# Designing a minibinder against an ACT domain: one strand, two helices

A lysine stands out on this target's exposed strand, a positive charge on a stretch where a binder can pair backbone to backbone. The target is an ACT domain-containing protein from Candidatus Desantisbacteria; ACT domains are best known as small regulatory modules, many of which sense amino acids. Every structure here is a model, and each effect on binding comes from a computed judgment of the interface, not from a laboratory measurement.

Target sequence: MLINADIIVLGKATSQFVTDSGLGGLISYRATVSLKILKANTREVMAVINEVSGGVDITREAAAKAALTRAVEKIDTDFAKELYETLEKQSSITLKITGIADISELNLINRLMRSFIEVKDSRVRNYSGSSATLEITLKRGNATDIARRLEQIKEQRIKAISAGQYDVEARVEK

Starting binder, 66 residues: MVVYEDEDGREAVIVSMELEDDGALTDDFTIEVTSEINEDYAITLKLKFNAEENVFNLYVEFYRRR

Predicted starting complex, target first:
Amino acid sequence: MLINADIIVLGKATSQFVTDSGLGGLISYRATVSLKILKANTREVMAVINEVSGGVDITREAAAKAALTRAVEKIDTDFAKELYETLEKQSSITLKITGIADISELNLINRLMRSFIEVKDSRVRNYSGSSATLEITLKRGNATDIARRLEQIKEQRIKAISAGQYDVEARVEK
Amino acid sequence: MVVYEDEDGREAVIVSMELEDDGALTDDFTIEVTSEINEDYAITLKLKFNAEENVFNLYVEFYRRR
Repeated sequence: MLINADIIVLGKATSQFVTDSGLGGLISYRATVSLKILKANTREVMAVINEVSGGVDITREAAAKAALTRAVEKIDTDFAKELYETLEKQSSITLKITGIADISELNLINRLMRSFIEVKDSRVRNYSGSSATLEITLKRGNATDIARRLEQIKEQRIKAISAGQYDVEARVEK
Repeated sequence: MVVYEDEDGREAVIVSMELEDDGALTDDFTIEVTSEINEDYAITLKLKFNAEENVFNLYVEFYRRR
């Protein structure tokens, strides 16, 4: 897998003739559309949507198209919401920071994170010793962008140790 | 197979679509569904049938409305 993606969607569609009997010259088709939403890194199934619909028209092709169109159109706002919420969750990165002198420094770092244009929110998840974990919610960009922003901070000298797909490890120096 | 990116360059979706049909589909077509999520966001699902290759492709477009 060479694509750096947060979410995988797997789909299956079917279209099959049902009948042309008793329909006054019309042809009936049935279609199904199944979609499965997975997290890219864990392959955890986040959502499964299944829609079934029929289509009726004067030709097989038109009936099949109608059935498929209706099945896709039955994908409701709940699927779209589920996809959006899954993408929004995948905008969260974990920032692990070491070398924090005290809670005042942690609060300053947390406030600075909120000042980045890429960041929607930053919350301290835990703080123990000189180490803390922040949950960063992005409105744009990725973990690499956050690592770059951290090293550009003038108020604190922070070195990014690593940046993965969903996490950044950094250290406060000096 | 389609990788969707929003305006910020985030790669969010890989799509694989399988089709089982009885051979009735002979022309290209597109099915498009747009869902409003809230005041700020919309998602468009677009299924495109390529008749020459007999393949469906699913595209997901994520709009930031503000």

The lysine is the target's K12. In the starting model, the binder's second strand runs alongside target residues I7 to S15, and binder E20 forms a salt bridge with K12. The binder's loop from D22 to D27 reaches target Y29, R60 and E61. Its third and fourth strands cover the target's helices, where L68, V72, F79, A80 and Y84 offer a largely nonpolar surface. Each trial below is compared with the parent, the best design so far.

## Trial 1: V3L/E20D

Is predicted binding gained or reduced with V3L/E20D? Neither; it is about the same, and the parent stays. Binder residue 3, in a loop, goes from no steady contact to touching target I3. On the second strand, D20 keeps the backbone hydrogen bonds to target A13 and S15 but loses E20's salt bridge with K12, perhaps because aspartate is shorter. The two changes may offset each other, but the pair cannot show that.

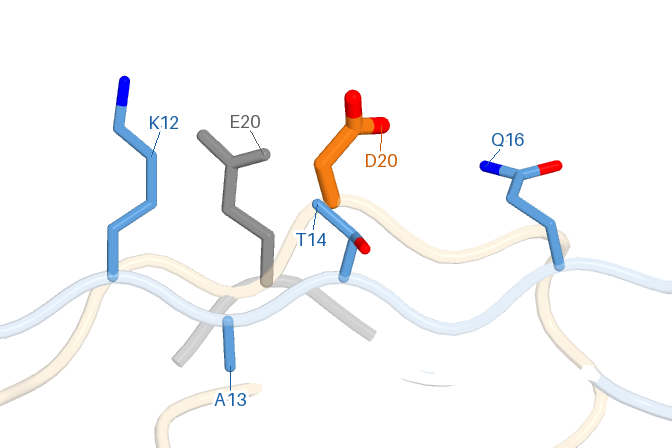
Close-up of E20D near target K12, A13, T14 and Q16, with the old side chain gray, the new one orange and the target's residues blue. These views use one predicted model apiece and draw its polar contacts as dashes; only those that persist from model to model count as bonds in the text.

## Trial 2: E11V/F29H

Does E11V/F29H hurt the binder's predicted binding? Yes, plainly, so the parent stays. In the parent, loop residue E11 sits at the fringe of target D6, while F29, on the third strand, lies against target K65. The variant's placement is too uncertain to read new contacts. Histidine is smaller and more polar than phenylalanine, which may weaken the cover over K65, but the two substitutions are not separated.

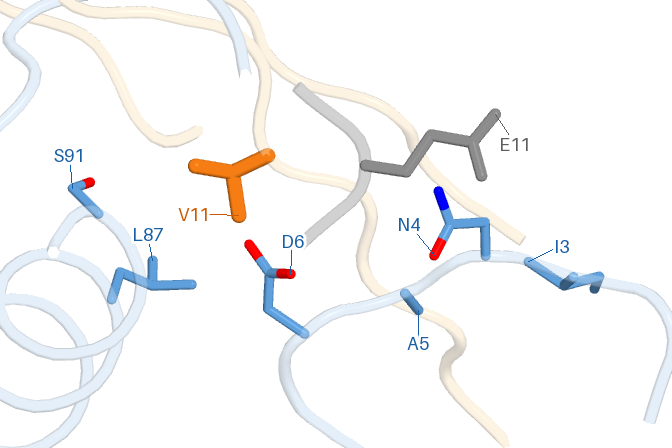
Close-up of E11V, laid onto the earlier design's pose, near target I3, N4, A5, D6, L87 and S91.

## Trial 3: I31F

Is I31F tolerated without loss of predicted affinity? Yes, with affinity about unchanged; the parent stays. Residue 31 is on the third strand, facing the target's helices. I31 nestles against target L68, T69 and V72. F31 meets T69 and E73 instead, and the whole pose shifts. Phenylalanine is still nonpolar, which may be why the new arrangement holds up.

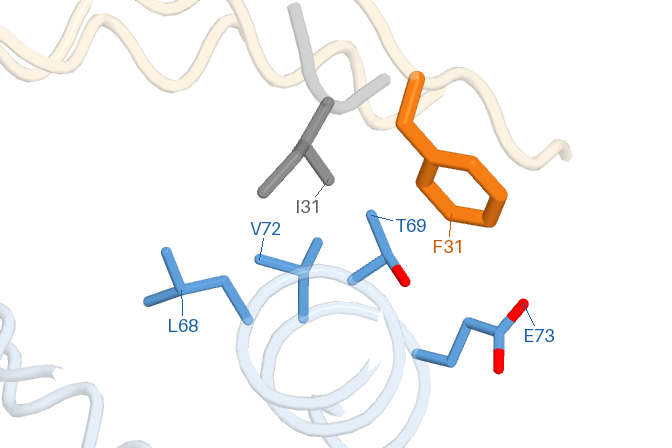
Close-up of I31F near target L68, T69, V72 and E73.

## Trial 4: L19F

Is predicted binding gained or reduced with L19F? Gained, and this design becomes the parent. Residue 19 lies on the second strand, beside the target's exposed strand. L19 touches only target A13, whereas F19 spreads over A13, T14 and S15. The larger side chain probably covers more of the strand, which would outweigh the contact that binder F56 loses with A13.

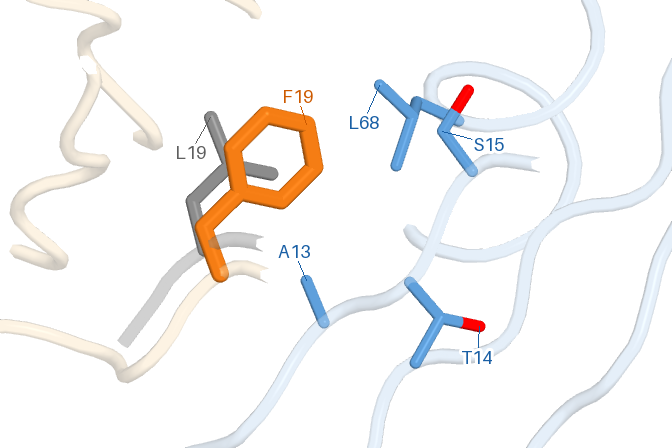
Close-up of L19F near target A13, T14, S15 and L68.

## Trial 5: I14F

Does I14F hurt the binder's predicted binding? No, it is essentially unchanged, and the parent stays. I14, on the second strand, only grazes target V9. F14 reaches target I3, and its backbone now pairs with I7 and V9; binder A12 also gains backbone bonding with target D6. These additions look favorable, yet the prediction does not improve, and the contacts don't say why.

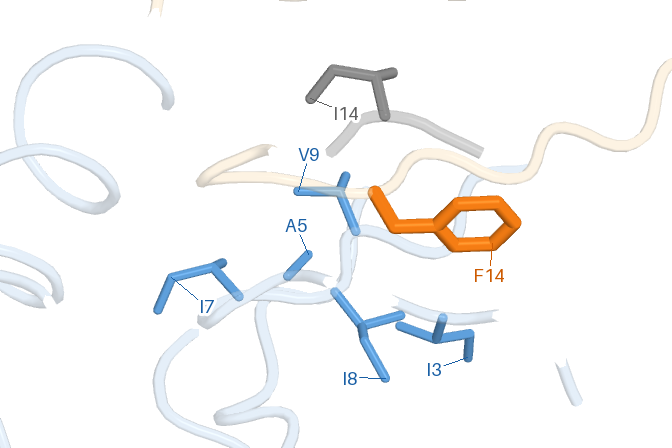
Close-up of I14F near target I3, A5, I7, I8 and V9.

## Trial 6: D22S/L45K

Is D22S/L45K tolerated without loss of predicted affinity? No, much of it is lost, and the parent stays. In the parent, loop residue D22 hydrogen-bonds through its side chain to the backbone of target F17 and to Y29, which it also leans against. L45, on the fourth strand, rests on target D76 and F79. The variant has no reliable placement. A charged lysine probably suits the ring of F79 poorly, but the pair leaves each share of the loss open.

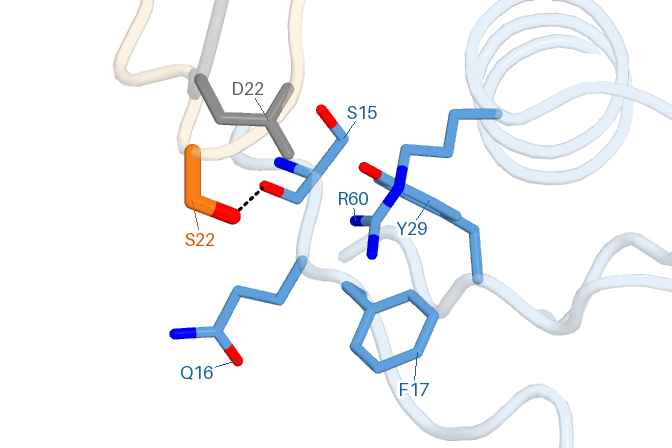
Close-up of D22S near target S15, Q16, F17, Y29 and R60.

## Trial 7: M17A/V33L

Is predicted binding gained or reduced with M17A/V33L? Reduced, by a large margin; the parent stays. M17, on the second strand, covers target G11, K12 and A13, while A17 just grazes G11. On the third strand, L33 keeps V33's contacts with target E73 and D76 and adds V72. Nearby, binder F19 lets go of T14 as E20 picks it up. The small alanine is the likelier culprit, since it gives up contacts, but the trial doesn't isolate it.

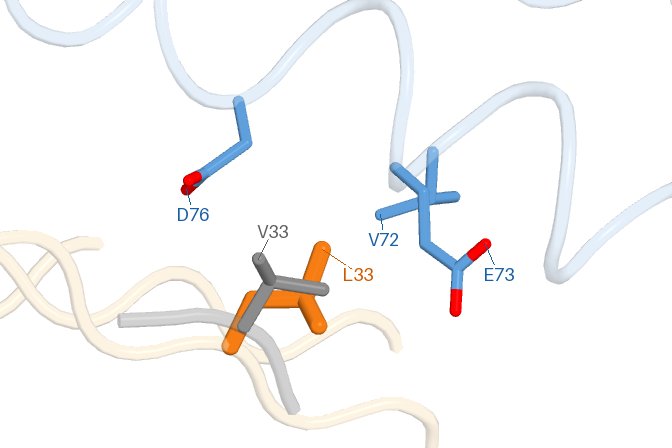
Close-up of V33L near target V72, E73 and D76.

## Trial 8: D22S

Does D22S hurt the binder's predicted binding? Yes, plainly, and the parent stays. S22 still hydrogen-bonds to target Y29 and gains backbone bonding with S15, but it loses the bond to F17's backbone and the packing against Y29. Binder D21 also gains a hydrogen bond to S15. Serine is smaller and uncharged, which may make it a weaker anchor here. The loss is smaller than for D22S/L45K, which suggests that L45K added harm there.

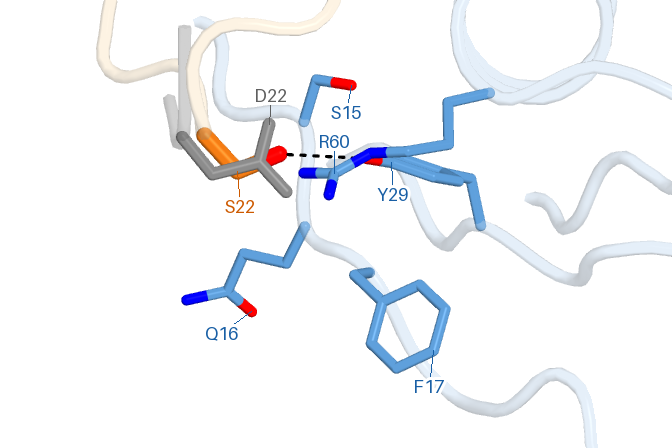
Close-up of D22S on its own near target S15, Q16, F17, Y29 and R60.

## Trial 9: F19I

Is F19I tolerated without loss of predicted affinity? No, affinity is plainly lost, and the parent stays. F19 covers target A13, T14 and S15; I19 keeps only A13. Binder F56 returns to A13, but binder E18 no longer packs against K12. As with the original leucine, a smaller side chain probably leaves more of this strand uncovered.

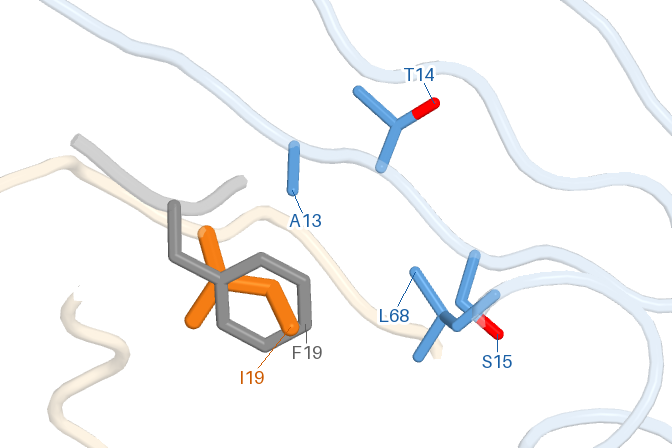
Close-up of F19I near target A13, T14, S15 and L68.

## Trial 10: V13I/V33A

Is predicted binding gained or reduced with V13I/V33A? Gained, and the double variant becomes the parent. V13, at the start of the second strand, only brushes target I7 and V9; I13 packs firmly on both and on L83. On the third strand, A33 keeps target D76 but gives up E73, while its neighbor S35 gains a backbone hydrogen bond to D76. Isoleucine's extra bulk plausibly helps among nonpolar neighbors, though the two substitutions were never tested apart.

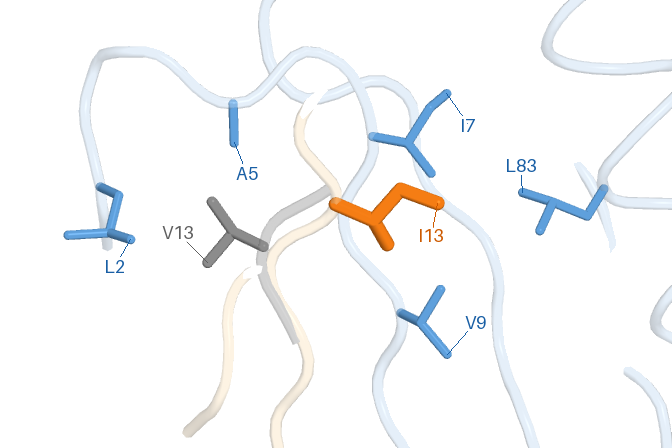
Close-up of V13I near target L2, A5, I7, V9 and L83.

## Trial 11: I31M

Does I31M hurt the binder's predicted binding? Yes, severely, and the parent stays. Both I31 and M31 rest on target L68, T69 and V72, so the contacts do not explain the drop. Methionine is more flexible than isoleucine, which may count against it, but that is only a guess.

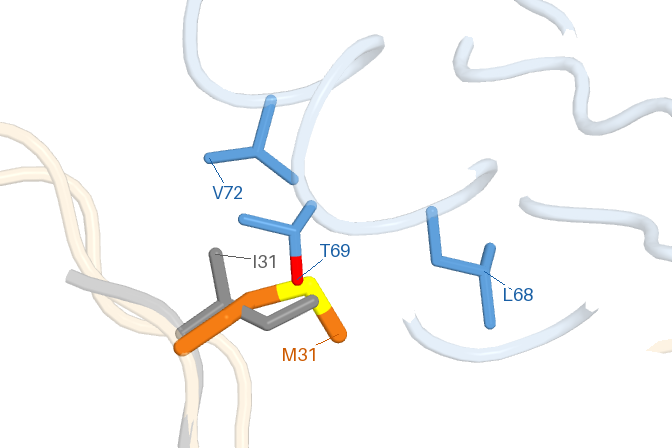
Close-up of I31M near target L68, T69 and V72.

## Trial 12: D22R/D27N

Is D22R/D27N tolerated without loss of predicted affinity? No, it is plainly reduced, and the parent stays. R22 gives up D22's bonds to target F17 and Y29 and merely skims S15. In the same loop, N27 keeps its backbone hydrogen bond to target E61, adds a second bond to E61 and removes a like charge. Elsewhere, binder E20 loses its salt bridge with K12. Losing the aspartate at 22 probably matters most, though the pair cannot prove it.

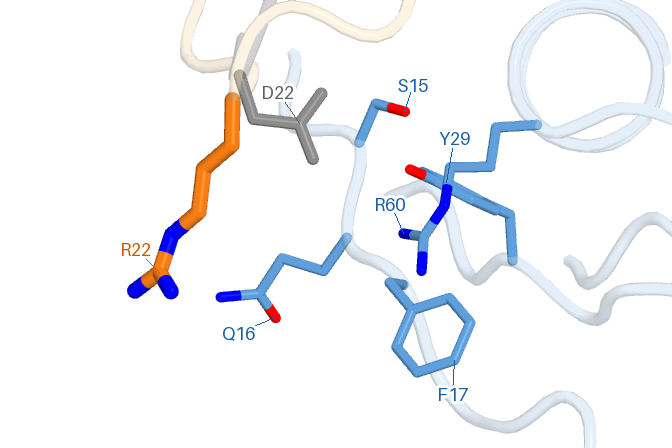
Close-up of D22R near target S15, Q16, F17, Y29 and R60.

## Trial 13: D6K

Is predicted binding gained or reduced with D6K? Gained, and this design becomes the parent. Binder residue 6 sits on the first strand, with no steady target contact either as aspartate or as lysine. The substitution reverses a charge away from the interface, and the contacts offer no explanation for the benefit.

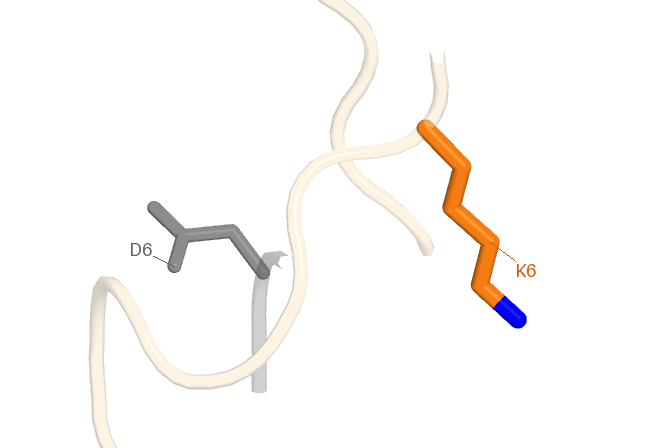
Close-up of D6K, with the old binder laid onto the new pose and no target residue near enough to be drawn.

## Trial 14: T34D

Does T34D hurt the binder's predicted binding? Yes, plainly, so the parent stays. Residue 34, on the third strand, sits at the edge of target D76 before and after. Placing one acid near another probably introduces repulsion. Around it, binder S35 loses a hydrogen bond to D76, A33 loses E73 and I13 loses I7, while F62 gains contact with Y84.

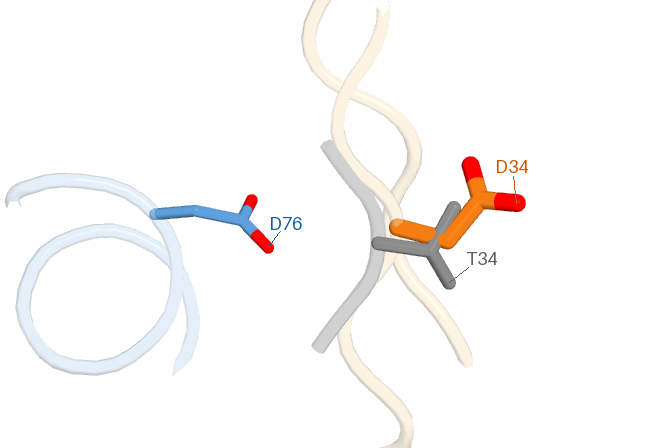
Close-up of T34D near target D76.

## Trial 15: D22H

Is D22H tolerated without loss of predicted affinity? No, the loss is large, and the parent stays. H22 rests on target Q16 and has none of D22's contacts with F17 and Y29. Binder D21 gains a hydrogen bond to S15, but A12 loses its backbone bonds to target D6 and I7, and I13 loses I7. Histidine probably cannot stand in for the acid's hydrogen bonding here.

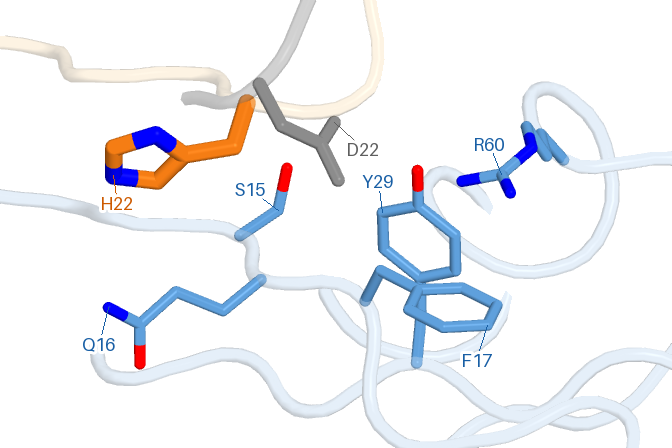
Close-up of D22H near target S15, Q16, F17, Y29 and R60.

## Trial 16: I37D

Is predicted binding gained or reduced with I37D? Reduced, plainly, and the parent stays. I37, on the third strand, packs against target A80 and Y84; D37 only skirts T77. Binder S35 also loses its hydrogen bonds to D76 and T77. A charged side chain is probably a poor match for this mostly nonpolar patch.

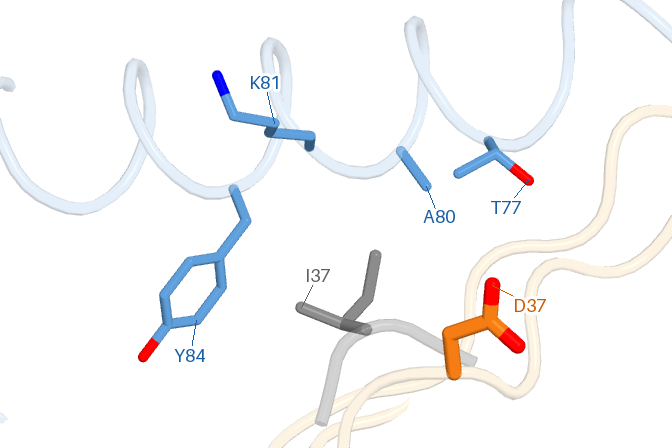
Close-up of I37D near target T77, A80, K81 and Y84.

## The best design

The overall best is the parent from trial 13, carrying L19F, V13I/V33A and D6K. Its predicted binding is far better than the starting design's.

Final binder: MVVYEKEDGREAIIVSMEFEDDGALTDDFTIEATSEINEDYAITLKLKFNAEENVFNLYVEFYRRR

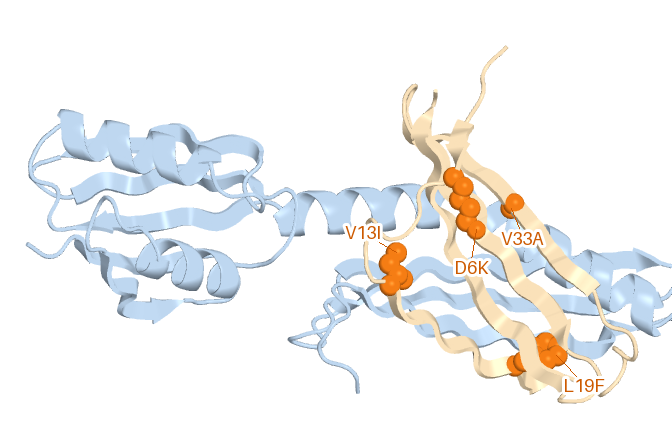
The whole final complex, target pale blue and binder pale orange, with the side chains that differ from the start as orange spheres.

## What this target wants from a binder

The predictions favor a strand that pairs with target residues I7 to S15 and carries side chains large enough to cover them. Position 19 gives the clearest lesson: phenylalanine outperforms both leucine and isoleucine. Isoleucine at 13 and methionine at 17 look useful, but each was tested only alongside another substitution.

At position 22, keep aspartate. Serine, arginine and histidine all come out worse, and all lose the hydrogen bond to F17's backbone, though arginine was tested only with D27N. E20's salt bridge with K12 looks sensible but not essential, since the pair that removed it broke even.

Against the helices, the predictions favor nonpolar side chains: isoleucine at 37 and probably leucine at 45. At 31, isoleucine or phenylalanine serves, while methionine does badly for reasons the contacts don't reveal. Avoid adding acids near D76 or on the A80 and Y84 patch. Finally, D6K is a reminder that a residue far from the target can still shift the prediction, even when the contacts cannot say why.